The target is a barstar (barnase inhibitor) domain-containing protein from Planctomycetia.

Target sequence: MDRTTFEINGNSFQDFAGFVAEFNREFVTHVGGKWNGNLDAFNDYLSWTNAHSIIRWSNSAKSRNDLGHDAMADWLSDNLQKCHPSNRPSVHSRLDNAKNKNGPTLFDTLVEIMQMNAEYVTLQLA

Starting nanobody, numbered sequentially along the chain: DVQLQASGGGSVQAGGSLRLSCVASQNILNFYYLGWYRQVPGSQRERVALIYILLIKYAGSVEGRFTISRDNAKNSIYLQMNNLKPEDSAVYYCRARDNGDYWGQGTQVTVSS

Backbone model:
């Protein structure tokens, strides 16, 4: 099996916790992982495919609305004290930006990380 | 395009310290991957120290001696290298990634016995 398509349905979730559950069920389990929402780990798991794969994200316009700057701020706030101490100033700066509706949303961040891994996965937004 | 300018290399005796700097032409805040690599002639570039969003990772050979850091206001990343060894002699390159993949021009570090 040299190529696999993985389906992520934006109608199946409305927040990041829901995305984590959907992505675990539909992708991460199939590549042998278990993901808790850590975005550095998200980056790693995308490279675990046996062959180049397609991730089809349906209803992604809904996900763009659900995973906005508020979701980005929540994620950064939850991780500020958990990150490496040397990264706290940058995480804090990103948090301040997200609170002011500046910089990438959480949806943008997920999409950009998938795009960084184009060697392993092709993202299709529908 | 993002341009990266590396500096701070030089010659030092074993046991000494150096601090490398890398200045970006654009805001570094939203890169998902920043780091330092090194290369000796005839070898592949090897990872030295990397900053992810939450994590920092070091090559085992430099852990405890090297510290990577960033200053977003100056669009800069740094590599503090302490207790240098002759084996650390190399050209050091900074790297940054978002969708693009950007490399600095390198700065030579030479550690003499």
């Amino acid at each position: 099996m040299d190529r696999t398509t993985f389906e992520i349905n934006g109608n199946s979730f409305q927040d990041f916790a829901g995305f984590v559950a959907e992505f675990n069920r539909e992708f991460v389990t199939h590549v042998g992982g278990k993901w808790n929402g850590n975005l550095d780990a998200f980056n790693d798991y995308l490279s675990w495919t046996n062959a180049h794969s397609i991730i089809r994200w349906s209803n992604s316009a809904k996900s763009r609305n659900d995973l906005g700057h508020d979701a980005m701020a929540d994620w950064l706030s939850d991780n500020l004290q958990k990150c490496h101490p040397s990264n706290r100033p940058s995480v804090h700066s990103r948090l301040d930006n997200a609170k002011n509706k500046n910089g990438p949303t959480l949806f943008d961040t997920l999409v950009e990380i998938m795009q960084m891994n184009a060697e392993y996965v092709t993202l299709q937004l529908a | 395009d993002v341009q990266l300018q590396a500096s701070g290399g030089g010659s030092v005796q074993a046991g000494g310290s150096l601090r490398l700097s890398c200045v970006a032409s654009q805001n570094i805040l939203n890169f998902y991957y920043l780091g330092w690599y090194r290369q000796v002639p005839g070898s592949q570039r090897e990872r030295v120290a990397l900053i992810y969003i939450l994590l920092i990772k070091y090559a085992g050979s430099v852990e405890g001696r090297f510290t990577i850091s960033r200053d977003n206001a100056k669009n800069s990343i740094y590599l503090q290298m302490n207790n240098l060894k002759p084996e650390d002699s190399a050209v050091y390159y900074c790297r940054a990634r978002d969708n693009g993949d950007y490399w600095g021009q390198g700065t030579q570090v030479t550690v003499s016995s």

All structures and outcomes described here are computed predictions of the binding interface, not measurements.

## Round 1: Tyr52Trp and Ile53Val

Tyr52Trp and Ile53Val, both in the binder's CDR2, bring a large predicted loss. In the parent sequence, Tyr52 rests against target Asp40, while Ile53 hydrogen-bonds to Asp40 through its backbone and lies against target Trp75 and Arg94. The variant cannot be placed reliably. A bulkier ring beside a shorter aliphatic side chain may spoil the fit, and neither change is kept.

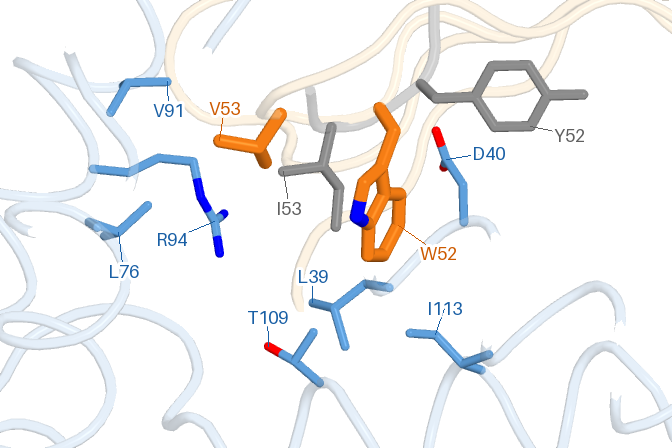
Tyr52Trp and Ile53Val near target Asp40 and Arg94, with old side chains in gray, new ones in orange and target residues in blue. In every panel, a dashed line is a polar contact in that particular model; some don't hold up in repeat predictions, and the text doesn't count them.

## Round 2: Ile56Thr

Ile56Thr, in CDR2, is predicted to diminish binding. Ile56 lies against target His84 and Asn87, whereas the smaller, polar threonine holds no steady contact. The binder shifts: its Leu50 reaches target Met116, but its Tyr32 stops packing against target Thr109 and Glu112. Isoleucine's nonpolar bulk probably helps seat the loop, and it stays.

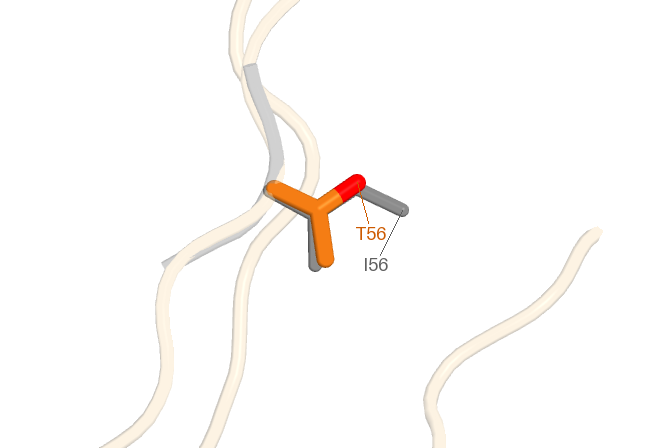
Ile56Thr, with the old binder laid onto the new pose and no target residue close enough to draw.

## Round 3: Leu29Arg and Leu54Arg

Leu29Arg in CDR1 and Leu54Arg in CDR2 are predicted to diminish binding sharply. Leu29 originally touches target Ser90, Ser93 and Arg94. Leu54 nestles against target Trp75, Asn79 and Cys83, and its backbone bonds to Asp40, His84 and Asn87. The variant has no dependable placement and is dropped. Positive charge may be unwelcome near Arg94, in the largely nonpolar site around Leu54, or both.

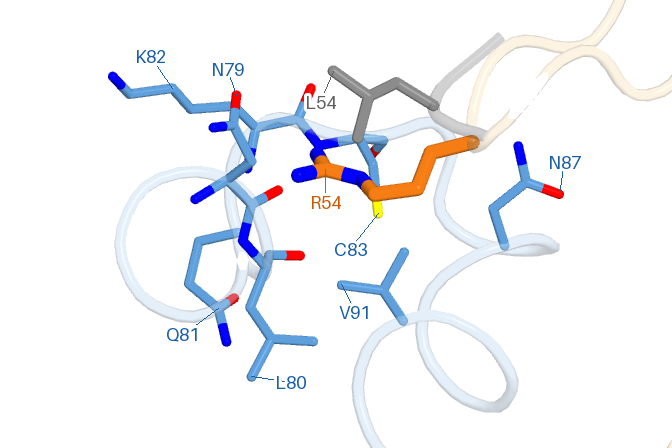
Leu54Arg near target Asn79, Cys83 and Asn87, with the variant laid onto the earlier pose.

## Round 4: Leu29Gly and Tyr32Asn

A large predicted loss follows the CDR1 changes Leu29Gly and Tyr32Asn. Tyr32 spreads its ring across target Thr109, Glu112, Ile113 and Met116 and hydrogen-bonds to Glu112. Asparagine offers far less surface, and glycine removes the side chain that meets target Ser90, Ser93 and Arg94. The lost packing plausibly explains why the model finds no reliable arrangement. The parent sequence stands.

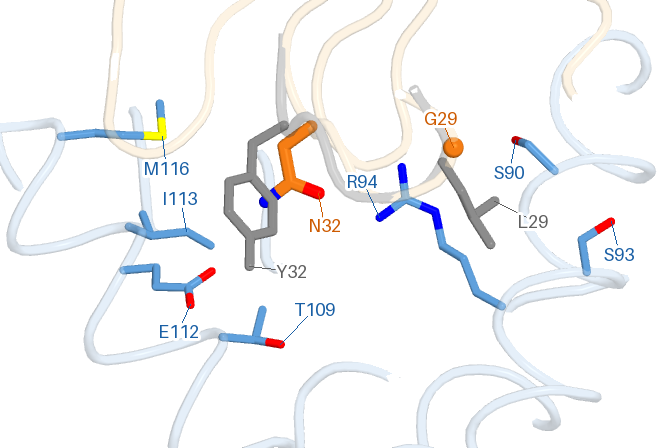
Leu29Gly and Tyr32Asn near target Ser90, Arg94, Glu112 and Met116, with the variant laid onto the earlier pose.

## Round 5: Ile53Leu and Asn99Asp

Pairing Ile53Leu with the CDR3 change Asn99Asp gives a predicted loss. The variant's position is too uncertain to assign contacts. Leucine branches differently from isoleucine and may fit less well against target Trp75 and Arg94. Asn99 hydrogen-bonds to target Gln115, and aspartate would bring negative charge near target Glu112. Either could contribute, and both are discarded.

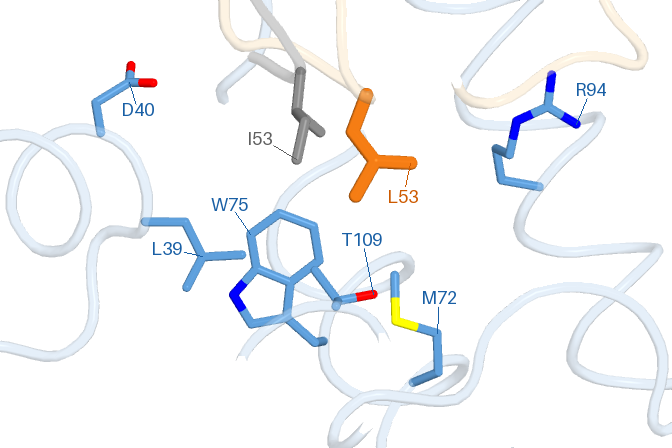
Ile53Leu near target Leu39, Asp40, Trp75 and Arg94.

## Round 6: Ile53Thr

On its own, Ile53Thr is predicted to diminish binding. Threonine still touches target Trp75 and now hydrogen-bonds to Arg94, but its backbone bonds to target Asn87 instead of Asp40. The binder also loses the backbone bonds from Phe31 to target Arg94 and from Leu54 to target Asn87. The new polar contacts apparently cannot replace isoleucine's nonpolar fit, so Ile53 remains.

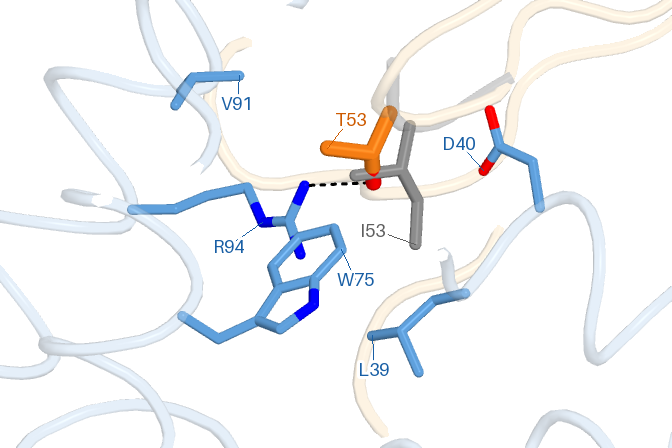
Ile53Thr near target Asp40, Trp75 and Arg94.

## Round 7: Leu29Trp and Asn99Gly

Leu29Trp with Asn99Gly yields a predicted gain. Trp29 keeps the backbone hydrogen bond to target Arg94 but lacks leucine's packing against Ser90, Ser93 and Arg94. Gly99 gives up the bond to target Gln115 and only grazes Glu112 and Met116. These contacts do not explain the gain, and neither change can be credited alone. Both enter the parent sequence.

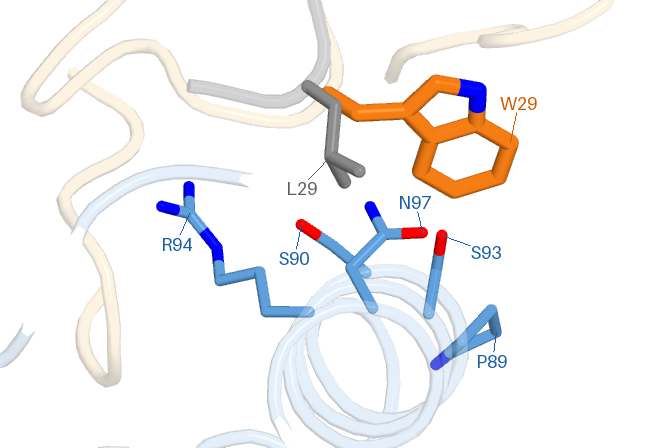
Leu29Trp near target Ser90, Ser93, Arg94 and Asn97.

## Round 8: Arg97Lys

Arg97Lys, in CDR3, produces a large predicted loss. The binder's Arg97 lies along target Met116 and hydrogen-bonds to its backbone, while the lysine variant has no trustworthy placement. Lysine keeps the charge but lacks arginine's broad hydrogen-bonding head, which may matter in this particular parent sequence. The change is not adopted here.

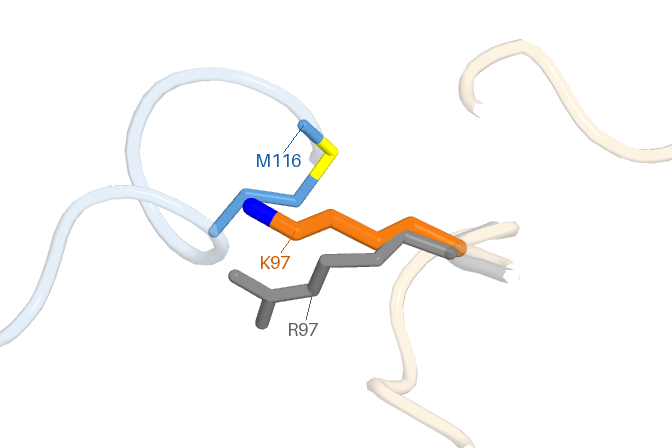
Arg97Lys beside target Met116, with the variant laid onto the earlier pose.

## Round 9: Tyr52Asn and Leu55Pro

The CDR2 changes Tyr52Asn and Leu55Pro are predicted to diminish binding greatly. Both original residues touch target Asp40, and the Leu55 backbone hydrogen-bonds to Asp40 and target Asn87. Proline has no backbone NH to donate and constrains the loop, while asparagine removes the aromatic ring. Either could explain why the variant finds no settled position, and neither is retained.

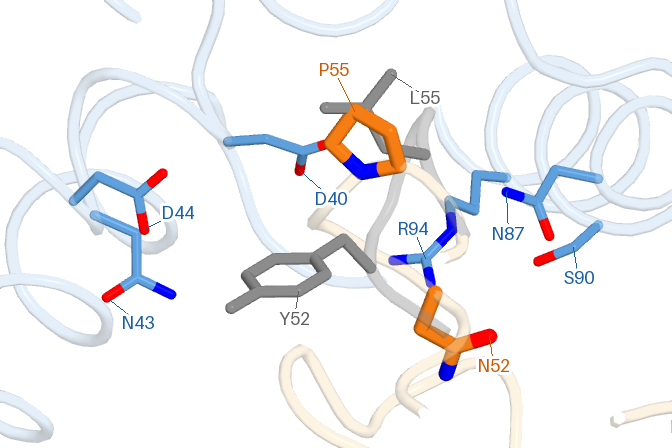
Tyr52Asn and Leu55Pro near target Asp40, Asp44 and Asn87, with the variant laid onto the earlier pose.

## Round 10: Leu55Met and Asp98Asn

Leu55Met and the CDR3 change Asp98Asn together give a large predicted gain. Met55 preserves leucine's backbone bonds to target Asp40 and Asn87 and its packing against Asp40. Asn98, like the aspartate, only brushes target Glu112, and now Met116 too. Elsewhere, the binder's Trp29 settles against target Arg94, Asn97 and Gly103. Removing a negative charge near Glu112 may help, as may methionine's flexibility, but the effects cannot be separated. Both changes are carried forward.

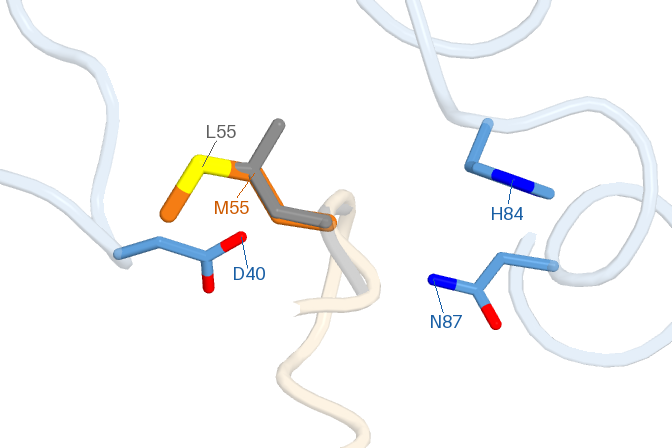
Leu55Met near target Asp40, His84 and Asn87.

## Round 11: Phe31Ser and Tyr32Phe

With Phe31Ser and Tyr32Phe in CDR1, the predicted loss is large. Ser31 keeps the backbone bond to target Arg94. Phe32 still touches target Thr109 and Glu112 but, lacking a hydroxyl, loses the hydrogen bond to Glu112, and it no longer reaches Ile113 or Met116. The binder's Trp29 and Ile53 also stop packing against Arg94. The hydroxyl may help position the ring, though losing the Phe31 ring could matter too. The pair is rejected.

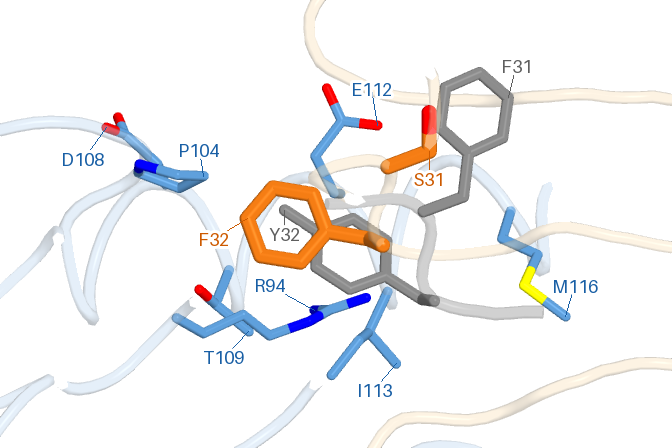
Phe31Ser and Tyr32Phe near target Arg94, Thr109, Glu112 and Met116.

## Round 12: Phe31Ile and Arg97Tyr

Phe31Ile combined with Arg97Tyr is predicted to diminish binding. Tyr97 lies against target Glu112, Gln115 and Met116, exchanging arginine's bond to the Met116 backbone for one to Gln115. Ile31 has no lasting contact, so its backbone bond to target Arg94 disappears, and the binder's Trp29 leaves target Arg94, Asn97 and Gly103. The CDR1 disruption seems to outweigh the new contacts, and the parent sequence is unchanged.

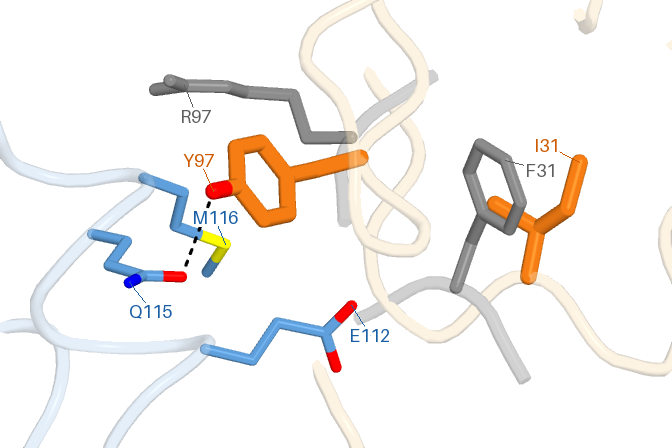
The Phe31Ile and Arg97Tyr variant, shown with target Glu112, Gln115 and Met116.

## Round 13: Tyr32His and Ile51His

Tyr32His and the CDR2 change Ile51His result in a predicted loss. His32 hydrogen-bonds to target Arg94 and Glu112 and touches Thr109 and Ile113, but lacks tyrosine's packing against Glu112 and Met116. Binder position 51 only skims target Asn87 with either residue. The smaller ring at 32 may cover this helix less well, or His51 may disturb CDR2, where Ile53 loses its packing against Arg94. Neither change is kept.

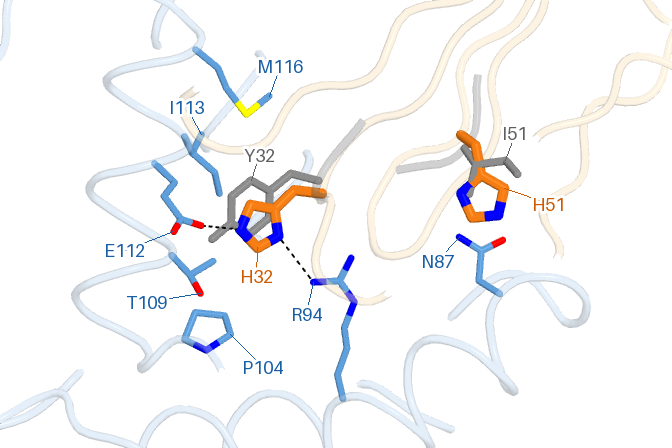
Tyr32His and Ile51His near target Asn87, Arg94, Glu112 and Met116.

## Round 14: Asn30Asp and Ile53Leu

Asn30Asp in CDR1, together with Ile53Leu, is predicted to diminish binding substantially. Asn30 has only marginal contact with target Arg94 and Pro104, whereas Ile53 fits against target Leu39, Trp75 and Arg94. As in round 5, a variant carrying Leu53 cannot be positioned with confidence. This suggests a shape requirement at 53, although leucine is never tested alone. Both changes are set aside.

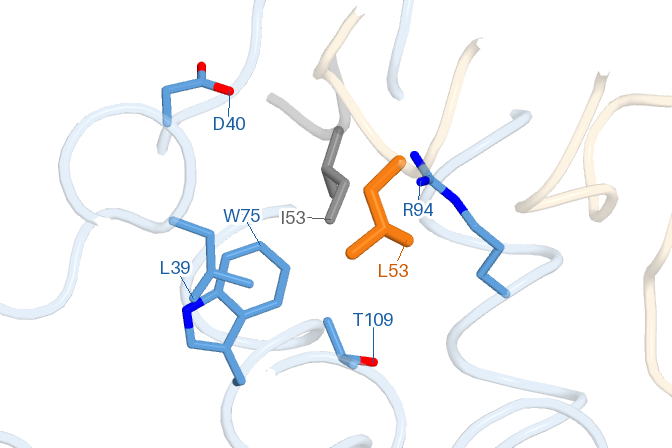
Ile53Leu near target Leu39, Trp75 and Arg94.

## Round 15: Arg97Lys

Arg97Lys, now made in the parent sequence carrying Met55 and Asn98, is predicted to boost binding. Lysine stays against target Met116 but loses the bond to its backbone. In CDR2, Tyr52 gains packing and a hydrogen bond with target Asp44, and Leu54 gains packing against target Asp40. The benefit therefore appears indirect, and the contrast with round 8 suggests that it depends on Met55, Asn98 or both. Lys97 is carried forward.

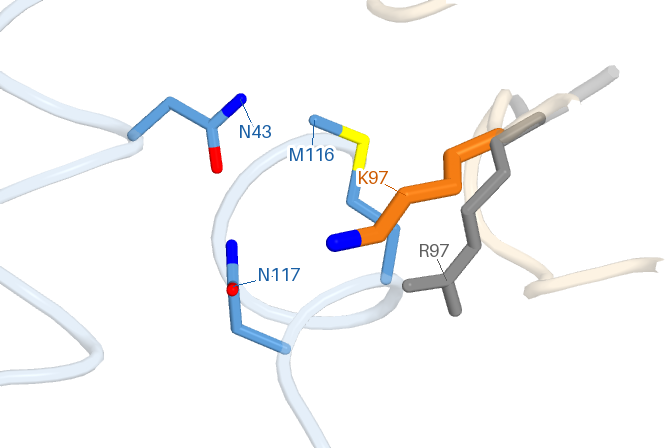
Arg97Lys near target Asn43, Met116 and Asn117.

## Round 16: Tyr33Arg and Met55Leu

Tyr33Arg in CDR1 and the reversion Met55Leu cause a large predicted loss. Arg33 hydrogen-bonds to target Asn43, which tyrosine only grazes. Leu55 retains the backbone bonds to target Asp40 and Asn87 but not the packing against Asp40. The binder also loses the packing of Tyr52 against target Asp44 and the backbone bond from Gly99 to target Met116. The result fits a benefit from methionine, but Arg33 could equally be responsible. Neither change is adopted.

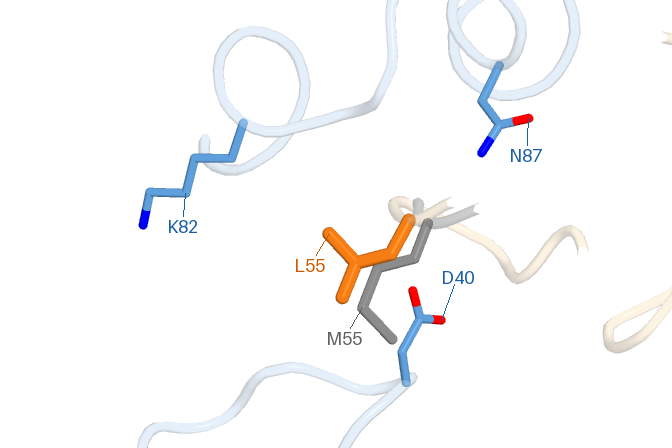
Met55Leu near target Asp40, Lys82 and Asn87.

## Final design and target preferences

The best design comes from round 15 and shows a large predicted gain over the start, with a confidently modelled interface. It carries Leu29Trp, Leu55Met, Arg97Lys, Asp98Asn and Asn99Gly.

Final sequence: DVQLQASGGGSVQAGGSLRLSCVASQNIWNFYYLGWYRQVPGSQRERVALIYILMIKYAGSVEGRFTISRDNAKNSIYLQMNNLKPEDSAVYYCRAKNGGDYWGQGTQVTVSS

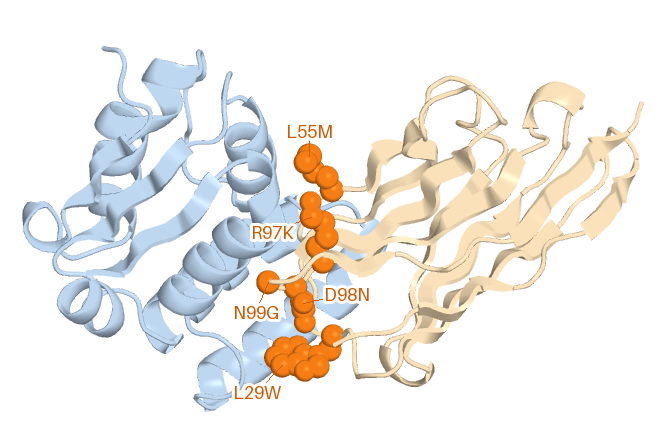
The final complex, with the target in pale blue, the binder in pale orange and side chains that differ from the start as orange spheres.

The predictions favor a CDR2 whose backbone at positions 53 to 55 hydrogen-bonds to target Asp40, His84 and Asn87, surrounded by nonpolar side chains. Ile53 fits against target Leu39 and Trp75, Leu54 against Trp75 and Cys83, Met55 against Asp40, and Ile56 against His84 and Asn87. Target Asp44 takes a hydrogen bond from the binder's Tyr52 and a salt bridge from its Lys57.

In CDR1, they favor aromatic residues: Trp29 against target Arg94, Asn97, Gly103 and Pro104, Phe31 with its backbone bonded to Arg94, and Tyr32 covering target Thr109, Ile113 and Met116 while bonding to Glu112. In CDR3, they favor neutral Asn98 near Glu112 and Gly99 bonded to the Met116 backbone, with Lys97 against Met116 only once Met55 and Asn98 are present.

The clearest thing to avoid is a smaller, polar residue at binder position 53 or 56. On the weaker evidence of paired changes, the predictions also disfavor replacing Phe31, Tyr32 or Tyr52, reshaping Ile53, and placing arginine at 29, 33 or 54 or proline at 55.